# Designing a minibinder for an Rrf2 family regulator

The target, an Rrf2 family transcriptional regulator from an Omnitrophica bacterium: MRLSKKGEYAIKALLELALNQKNGINTTLITNIAEQENIPQRYLEHILLSFKNSGMLISKRGVGGGYTLNKLPRNISLGDIIRVADGPLSPLSYRDPKDDEELEGISEGLRGIMKEVGNAMKKIVDNISLEDMVKRTLDLIEQKKNVPNYVI

The starting binder, 77 residues long: DEREEIKQEIRMLLEILKLAAGNGSAHDKEMKRDVLRAARLMKFFAKEHGDVPKDVLSELNYLLKELEKEMKEDEKQ

Predicted starting complex, target first:
Amino acid sequence: MRLSKKGEYAIKALLELALNQKNGINTTLITNIAEQENIPQRYLEHILLSFKNSGMLISKRGVGGGYTLNKLPRNISLGDIIRVADGPLSPLSYRDPKDDEELEGISEGLRGIMKEVGNAMKKIVDNISLEDMVKRTLDLIEQKKNVPNYVI
Amino acid sequence: DEREEIKQEIRMLLEILKLAAGNGSAHDKEMKRDVLRAARLMKFFAKEHGDVPKDVLSELNYLLKELEKEMKEDEKQ
């Protein structure tokens, strides 16, 4: 499993879309996402196109332009987002098993542990929805508003 | 280069664990256990491999402490 800068920005962008949708704003301009999340606009355009091509987003043309979620946030997992942005969730997905024949004992054990880590991570990210992330974000925002002025 | 790829992979996995820990619900004890298990496995890997950045180890240790604290507080319920 790999999470690049592309994956990080993708998570931020889709979270912004879902937060806006919860506030009744179903279509979000690319420029608003780029400004809000501090993402270079051309890079964000490439990211969002990938998600449109995956079926997760639809683009809106005409006045306002932008992107809309094409699935309910509860039906988009964190794992789905990562796979579109960065590819397969296995740490060994890009490694040829034949390369392991040169790494007797020592690397075989460590690769086994990394495989277990990858499997655990896949279970985790496939069970966190974009809706869960929205709820967590809103809870954190509310906690900041309720902190007394004299609490550091 | 293989060592650099492993370091980058471990960093990325750490970031995902931090996201999962921050986005888990209070009702999802199984999710917290899964994150704790993954973090423990990554720490074990880091100790055995020995070529893991010190900042990654520090963040793993911090994440583990916070998760273990949360699990103990949940058990008091």

The site is a largely hydrophobic helical surface running from target L110 to R136, together with the target's N-terminus. The binder meets it with helices 1 and 2. Every structure and binding verdict here is computed, not measured. Each trial mutates the best design so far, the parent.

## Trial 1

Should we expect I16S and M31Q to boost binding? No, expect a steep decline. In the parent, I16 on helix 1 touches target M1, L3, I82 and M121, while M31 on helix 2 touches target I124, N127 and I128. The variant has no reliable pose, perhaps because both turn polar at once.

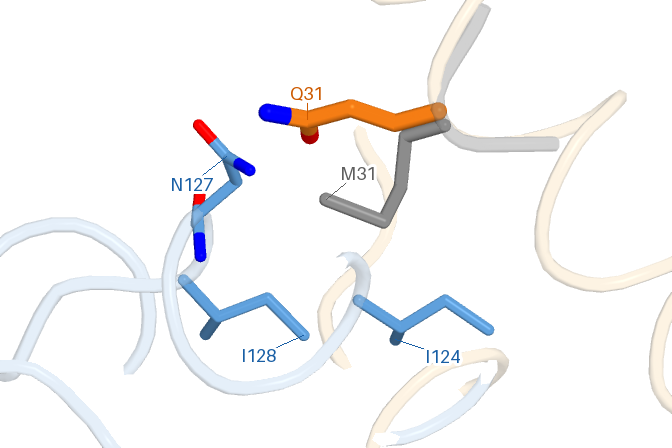
M31Q, overlaid on the parent's pose near target I124, N127 and I128, with the old side chain gray, the new orange and target residues blue. Only one of the repeated predictions is pictured each time, with dashes for its possible hydrogen bonds; the text counts only contacts that most of the models share.

## Trial 2

How is predicted binding affected by L13E and F44K? Positively, and both carry forward. The charged replacements keep their partners, target M121 and I113 respectively, presumably through their carbon stems. The pose shifts, bringing binder I16 against target V125, but the contacts do not clearly explain the gain.

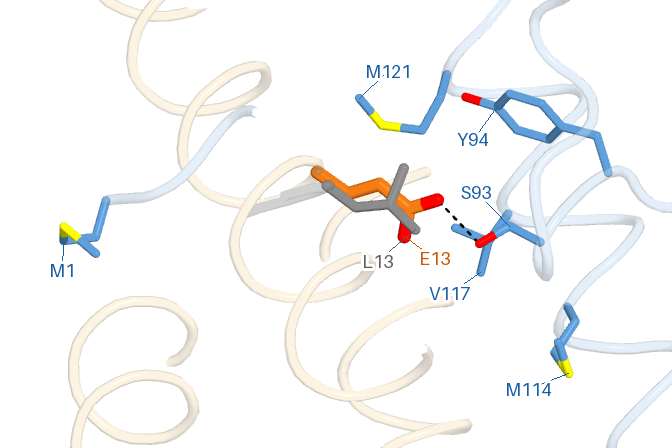
L13E near target M1, V117 and M121.

## Trial 3

Is the M12T, N23I variant a weaker or stronger partner? Stronger, the prediction says, so it becomes the parent. T12 still touches target L3. Where N23 only grazed target D132 and M133, I23 rests on target I128, a hydrophobic match. Binder E13 also gains a hydrogen bond to the target's M1 backbone. Together these may outweigh two lost salt bridges.

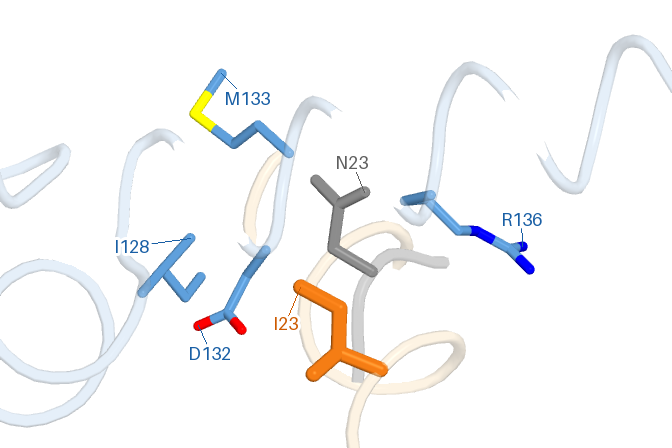
N23I near target I128, D132 and M133.

## Trial 4

Do E9K, L41H and K44R make a better binder? No, it is predicted to be on par, and the parent stays. H41 adds a hydrogen bond and R44 a salt bridge, both to target E116. Position 9, now positive, loses target R2, so gains and losses may cancel.

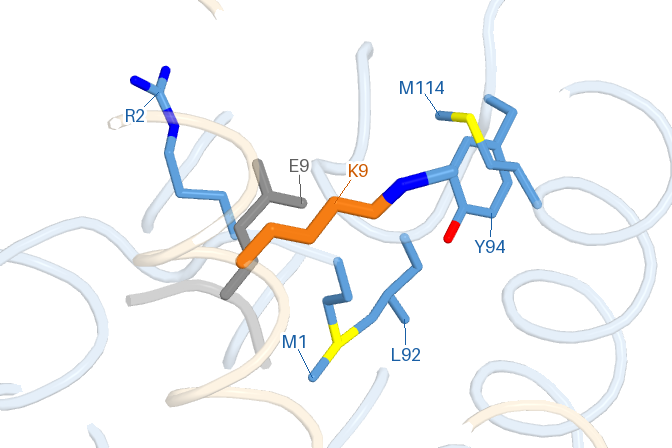
E9K near target M1 and R2.

## Trial 5

Is the E13V, I16L, L17F, L41F variant predicted to be better? No, far worse. F17 adds target I124 and F41 keeps target E116, but the pose shifts. Valine at 13 cannot hydrogen-bond through its side chain to target M1, and L16 loses target M1 and V125. Extra hydrophobic bulk apparently does not compensate.

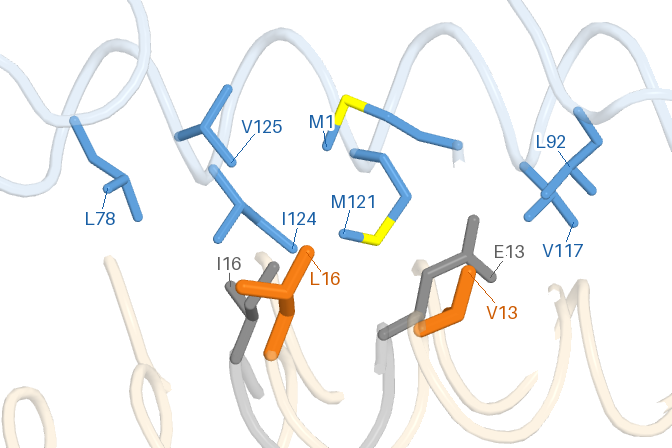
I16L and E13V near target M1, M121 and V125.

## Trial 6

Do L19A, A20R and F45L make the modelled binder stickier? No, much less sticky, with no dependable pose. In the parent, L19 and A20 skim target I128 and its neighbours, while F45 covers target L110, I113 and M114. Arginine may fit poorly beside hydrophobic residues, but no single mutation can be blamed.

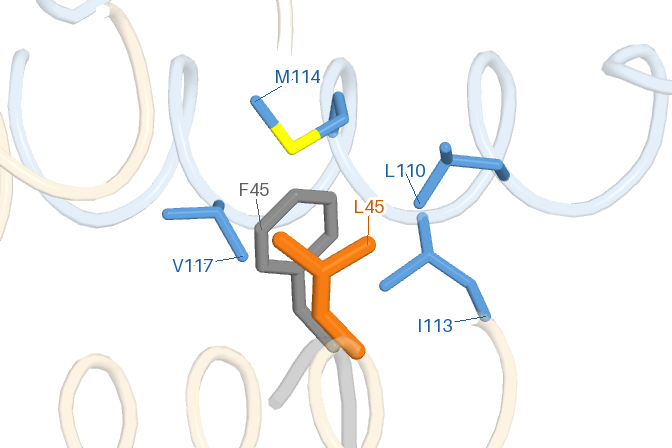
F45L near target L110, I113 and M114.

## Trial 7

Should we expect a boost from I16W and G22W? No, expect a large drop. W16 trades target M1, M121 and V125 for a patch including target L3, I11 and L78, and W22 reaches target R136 and L140. Binder E13 loses its hydrogen bond, suggesting that the big rings displace helix 1.

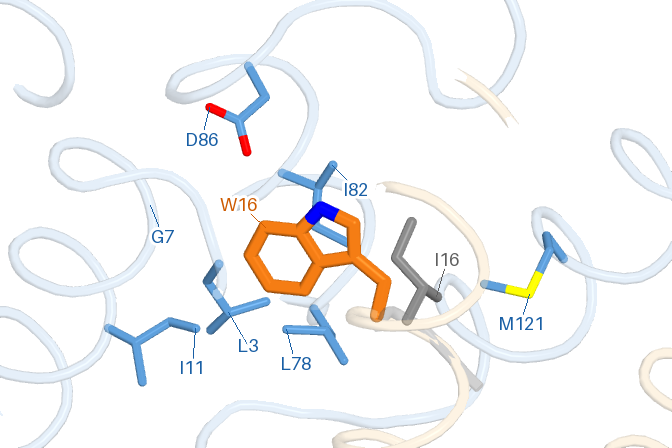
I16W near target L3, I11 and L78, with the old binder overlaid on the new pose.

## Trial 8

How do E13A and F45D affect predicted binding? Negatively. A13 keeps target M121 but loses the bond to target M1. D45 holds only target I113, giving up L110 and M114; a short, charged side chain is probably ill suited to that oily patch.

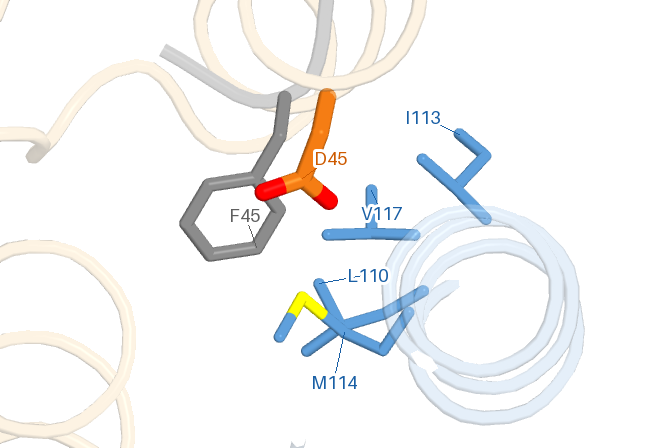
F45D near target L110, I113 and M114.

## Trial 9

Is the E13D, I16G variant a weaker or stronger partner? Neither, by prediction, so the parent stands. Aspartate preserves the hydrogen bond to target M1. Glycine gives up nearly all of I16's packing, while binder I6 and H49 find target L92 and I106. Bulk at 16 thus seems dispensable in this setting.

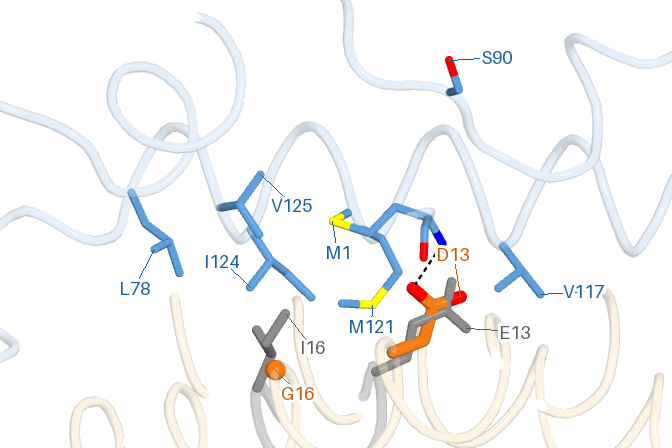
E13D and I16G near target M1, M121 and V125.

## Trial 10

Is the binder better with A20Q, F45P and E48D? No, it is predicted to be far poorer, and no pose is trustworthy. A20 lay near target I124 and I128, and both F45 and E48 touched target I113. Proline removes the aromatic ring and may also disrupt helix 2.

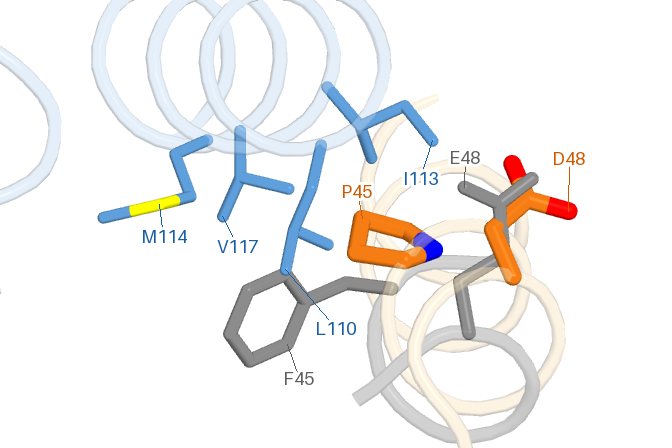
F45P and E48D near target L110, I113 and M114, overlaid on the parent's pose.

## Trial 11

Is the E13A, A38V, F45H, E48L variant predicted to win? No, it is predicted worse. V38 fills out against target A120, M121 and I124. However, A13 loses target M1, the more polar H45 only brushes target I113, and L48 makes no lasting contact. Those losses likely dominate.

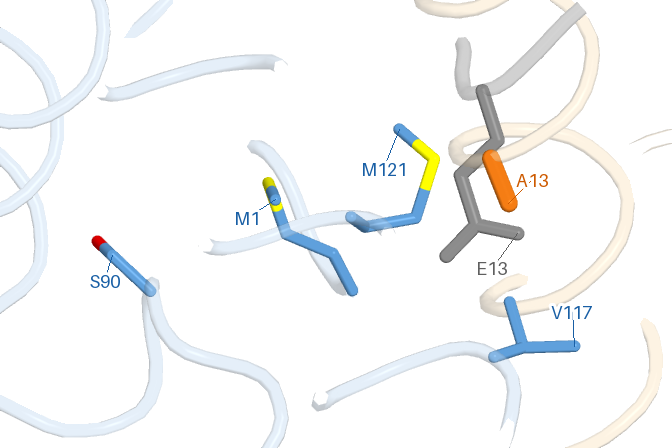
E13A near target M1 and M121.

## Trial 12

Do I10L, L67V and E70D make the binder stickier? Yes, stickier in the model, and all three are kept. Position 10 on helix 1 and the other two on helix 3 make no lasting target contact, before or after. Binder E30 regains its salt bridge to target K123 and D34 touches target I124, so the effect is presumably indirect.

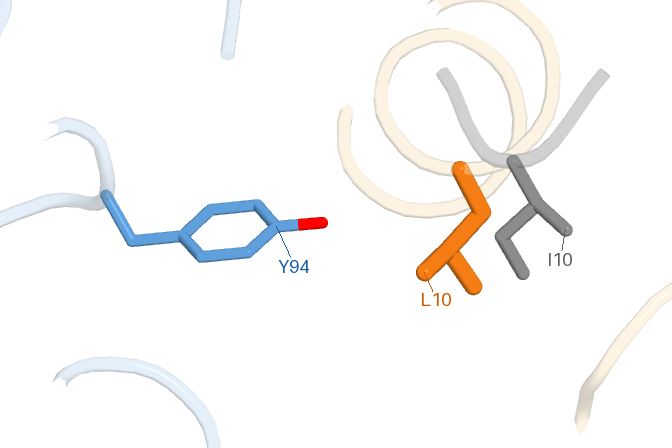
I10L with target Y94.

## Trial 13

Should we expect E9L, G22W and A38Y to strengthen binding? No, expect a sharp decline. L9 leaves target M1 and R2 for L92. W22 reaches target R136 and L140, and Y38 spreads from target V117 to I124. Binder E13 again loses its hydrogen bond, possibly because the added bulk unseats helix 1.

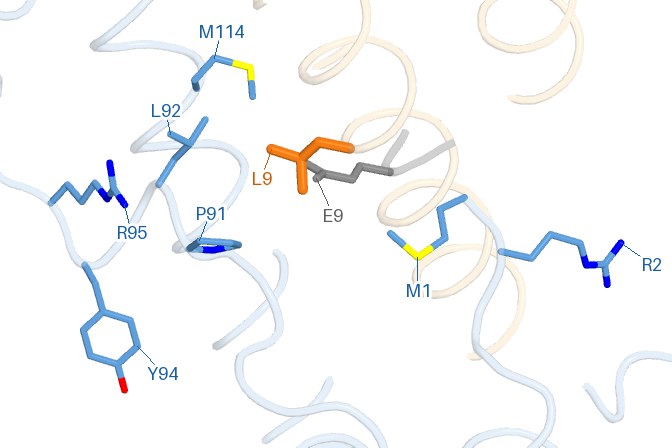
E9L near target M1, R2 and L92.

## Trial 14

How is predicted binding affected by E9Q and M42I? It isn't, really, and neither is kept. Neutral Q9 retains target M1 but loses R2, while I42 sits on target V117 as methionine did. These conservative swaps appear tolerated.

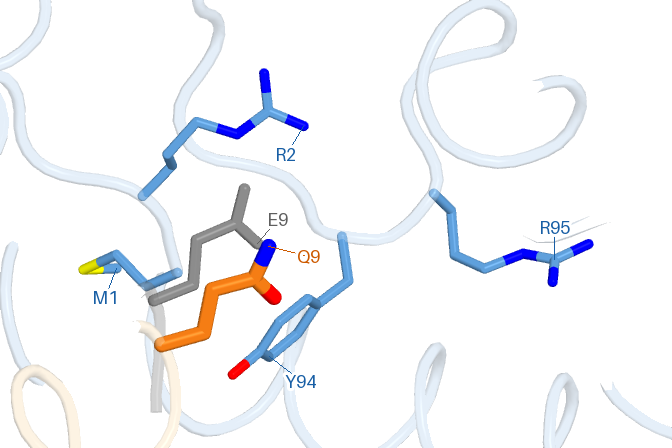
E9Q near target M1 and R2.

## Trial 15

Do L19Y, S25G, M31R and H49S give a weaker or stronger partner? Stronger, the model suggests, and this is the new parent. Y19 extends from target M133 to R136. M31 merely touched target N127, whereas R31 hydrogen-bonds to its backbone and forms a salt bridge with target D132. S49 keeps target L110, and G25 lies in a loop off the interface. The new contacts plausibly help, though none is tested alone.

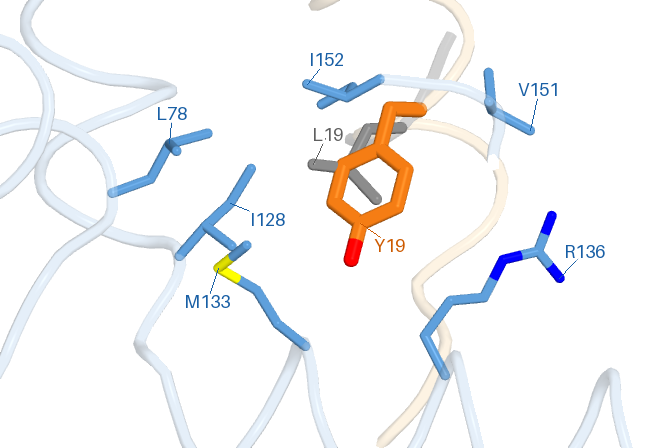
L19Y near target M133 and R136.

## Trial 16

Is the I23L, F45L version a better binder? No, the two are predicted to be level, so the parent remains. L23 adds target I128, but binder R31 loses both polar links. L45 covers phenylalanine's patch plus target V117, suggesting that F45L alone does not account for trial 6.

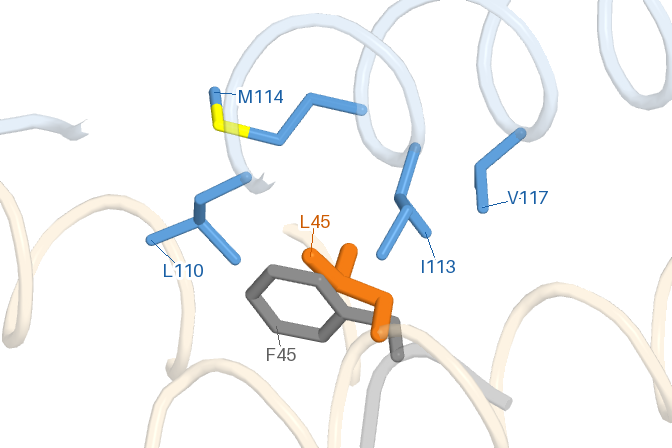
F45L near target L110, I113, M114 and V117.

## Trial 17

Is the E13L, E15A, M71L variant predicted to be better? No, worse. Positions 15 and 71 have no lasting target contact in either form. L13 keeps target M121 but loses the hydrogen bond to target M1, the likeliest cause, and binder E5 loses its salt bridge to target R2.

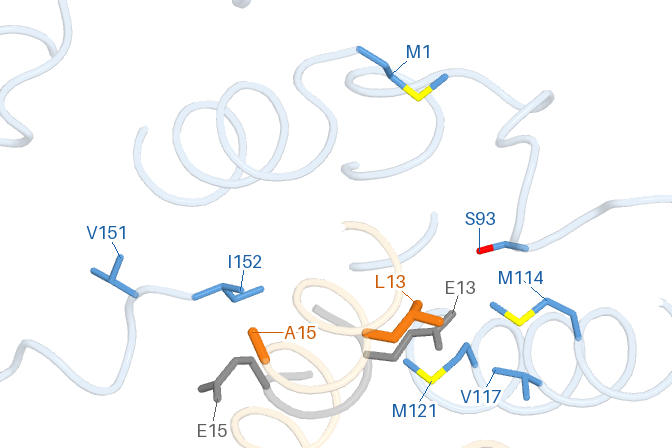
E13L and E15A near target M1, M121 and I152.

## The best design and its lessons

The best design comes from trial 15 and includes the mutations of trials 2, 3 and 12. It has a confidently modelled interface and is predicted to bind far better than the start.

Its sequence: DEREEIKQELRTELEILKYAAGIGGAHDKERKRDVLRAARLMKKFAKESGDVPKDVLSELNYLLKEVEKDMKEDEKQ

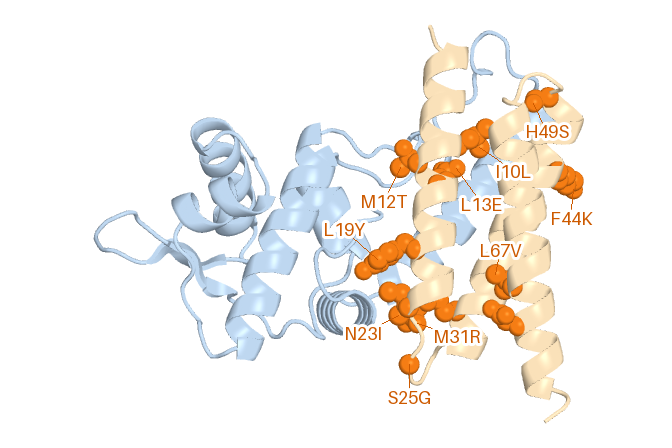
The final complex, with the target pale blue, the binder pale orange and side chains that differ from the start as orange spheres.

The predictions favor a hydrophobic centre with polar anchors at its edges. Binder position 13 suits an acid that can hydrogen-bond to the target's M1 backbone. Position 45 suits phenylalanine or leucine against target L110, I113 and M114. Binder I16, L17, L41 and M42 cover the region around target V117 and M121, although glycine at 16 is tolerated alongside D13. At the far end, the favored design sets Y19 against target M133 and R136, and R31 against target D132.

The predictions disfavor nonpolar residues at binder position 13, polar residues or proline at 45, and tryptophan at 16 or 22. Each of these appears only alongside other mutations, so treat them as patterns rather than isolated effects.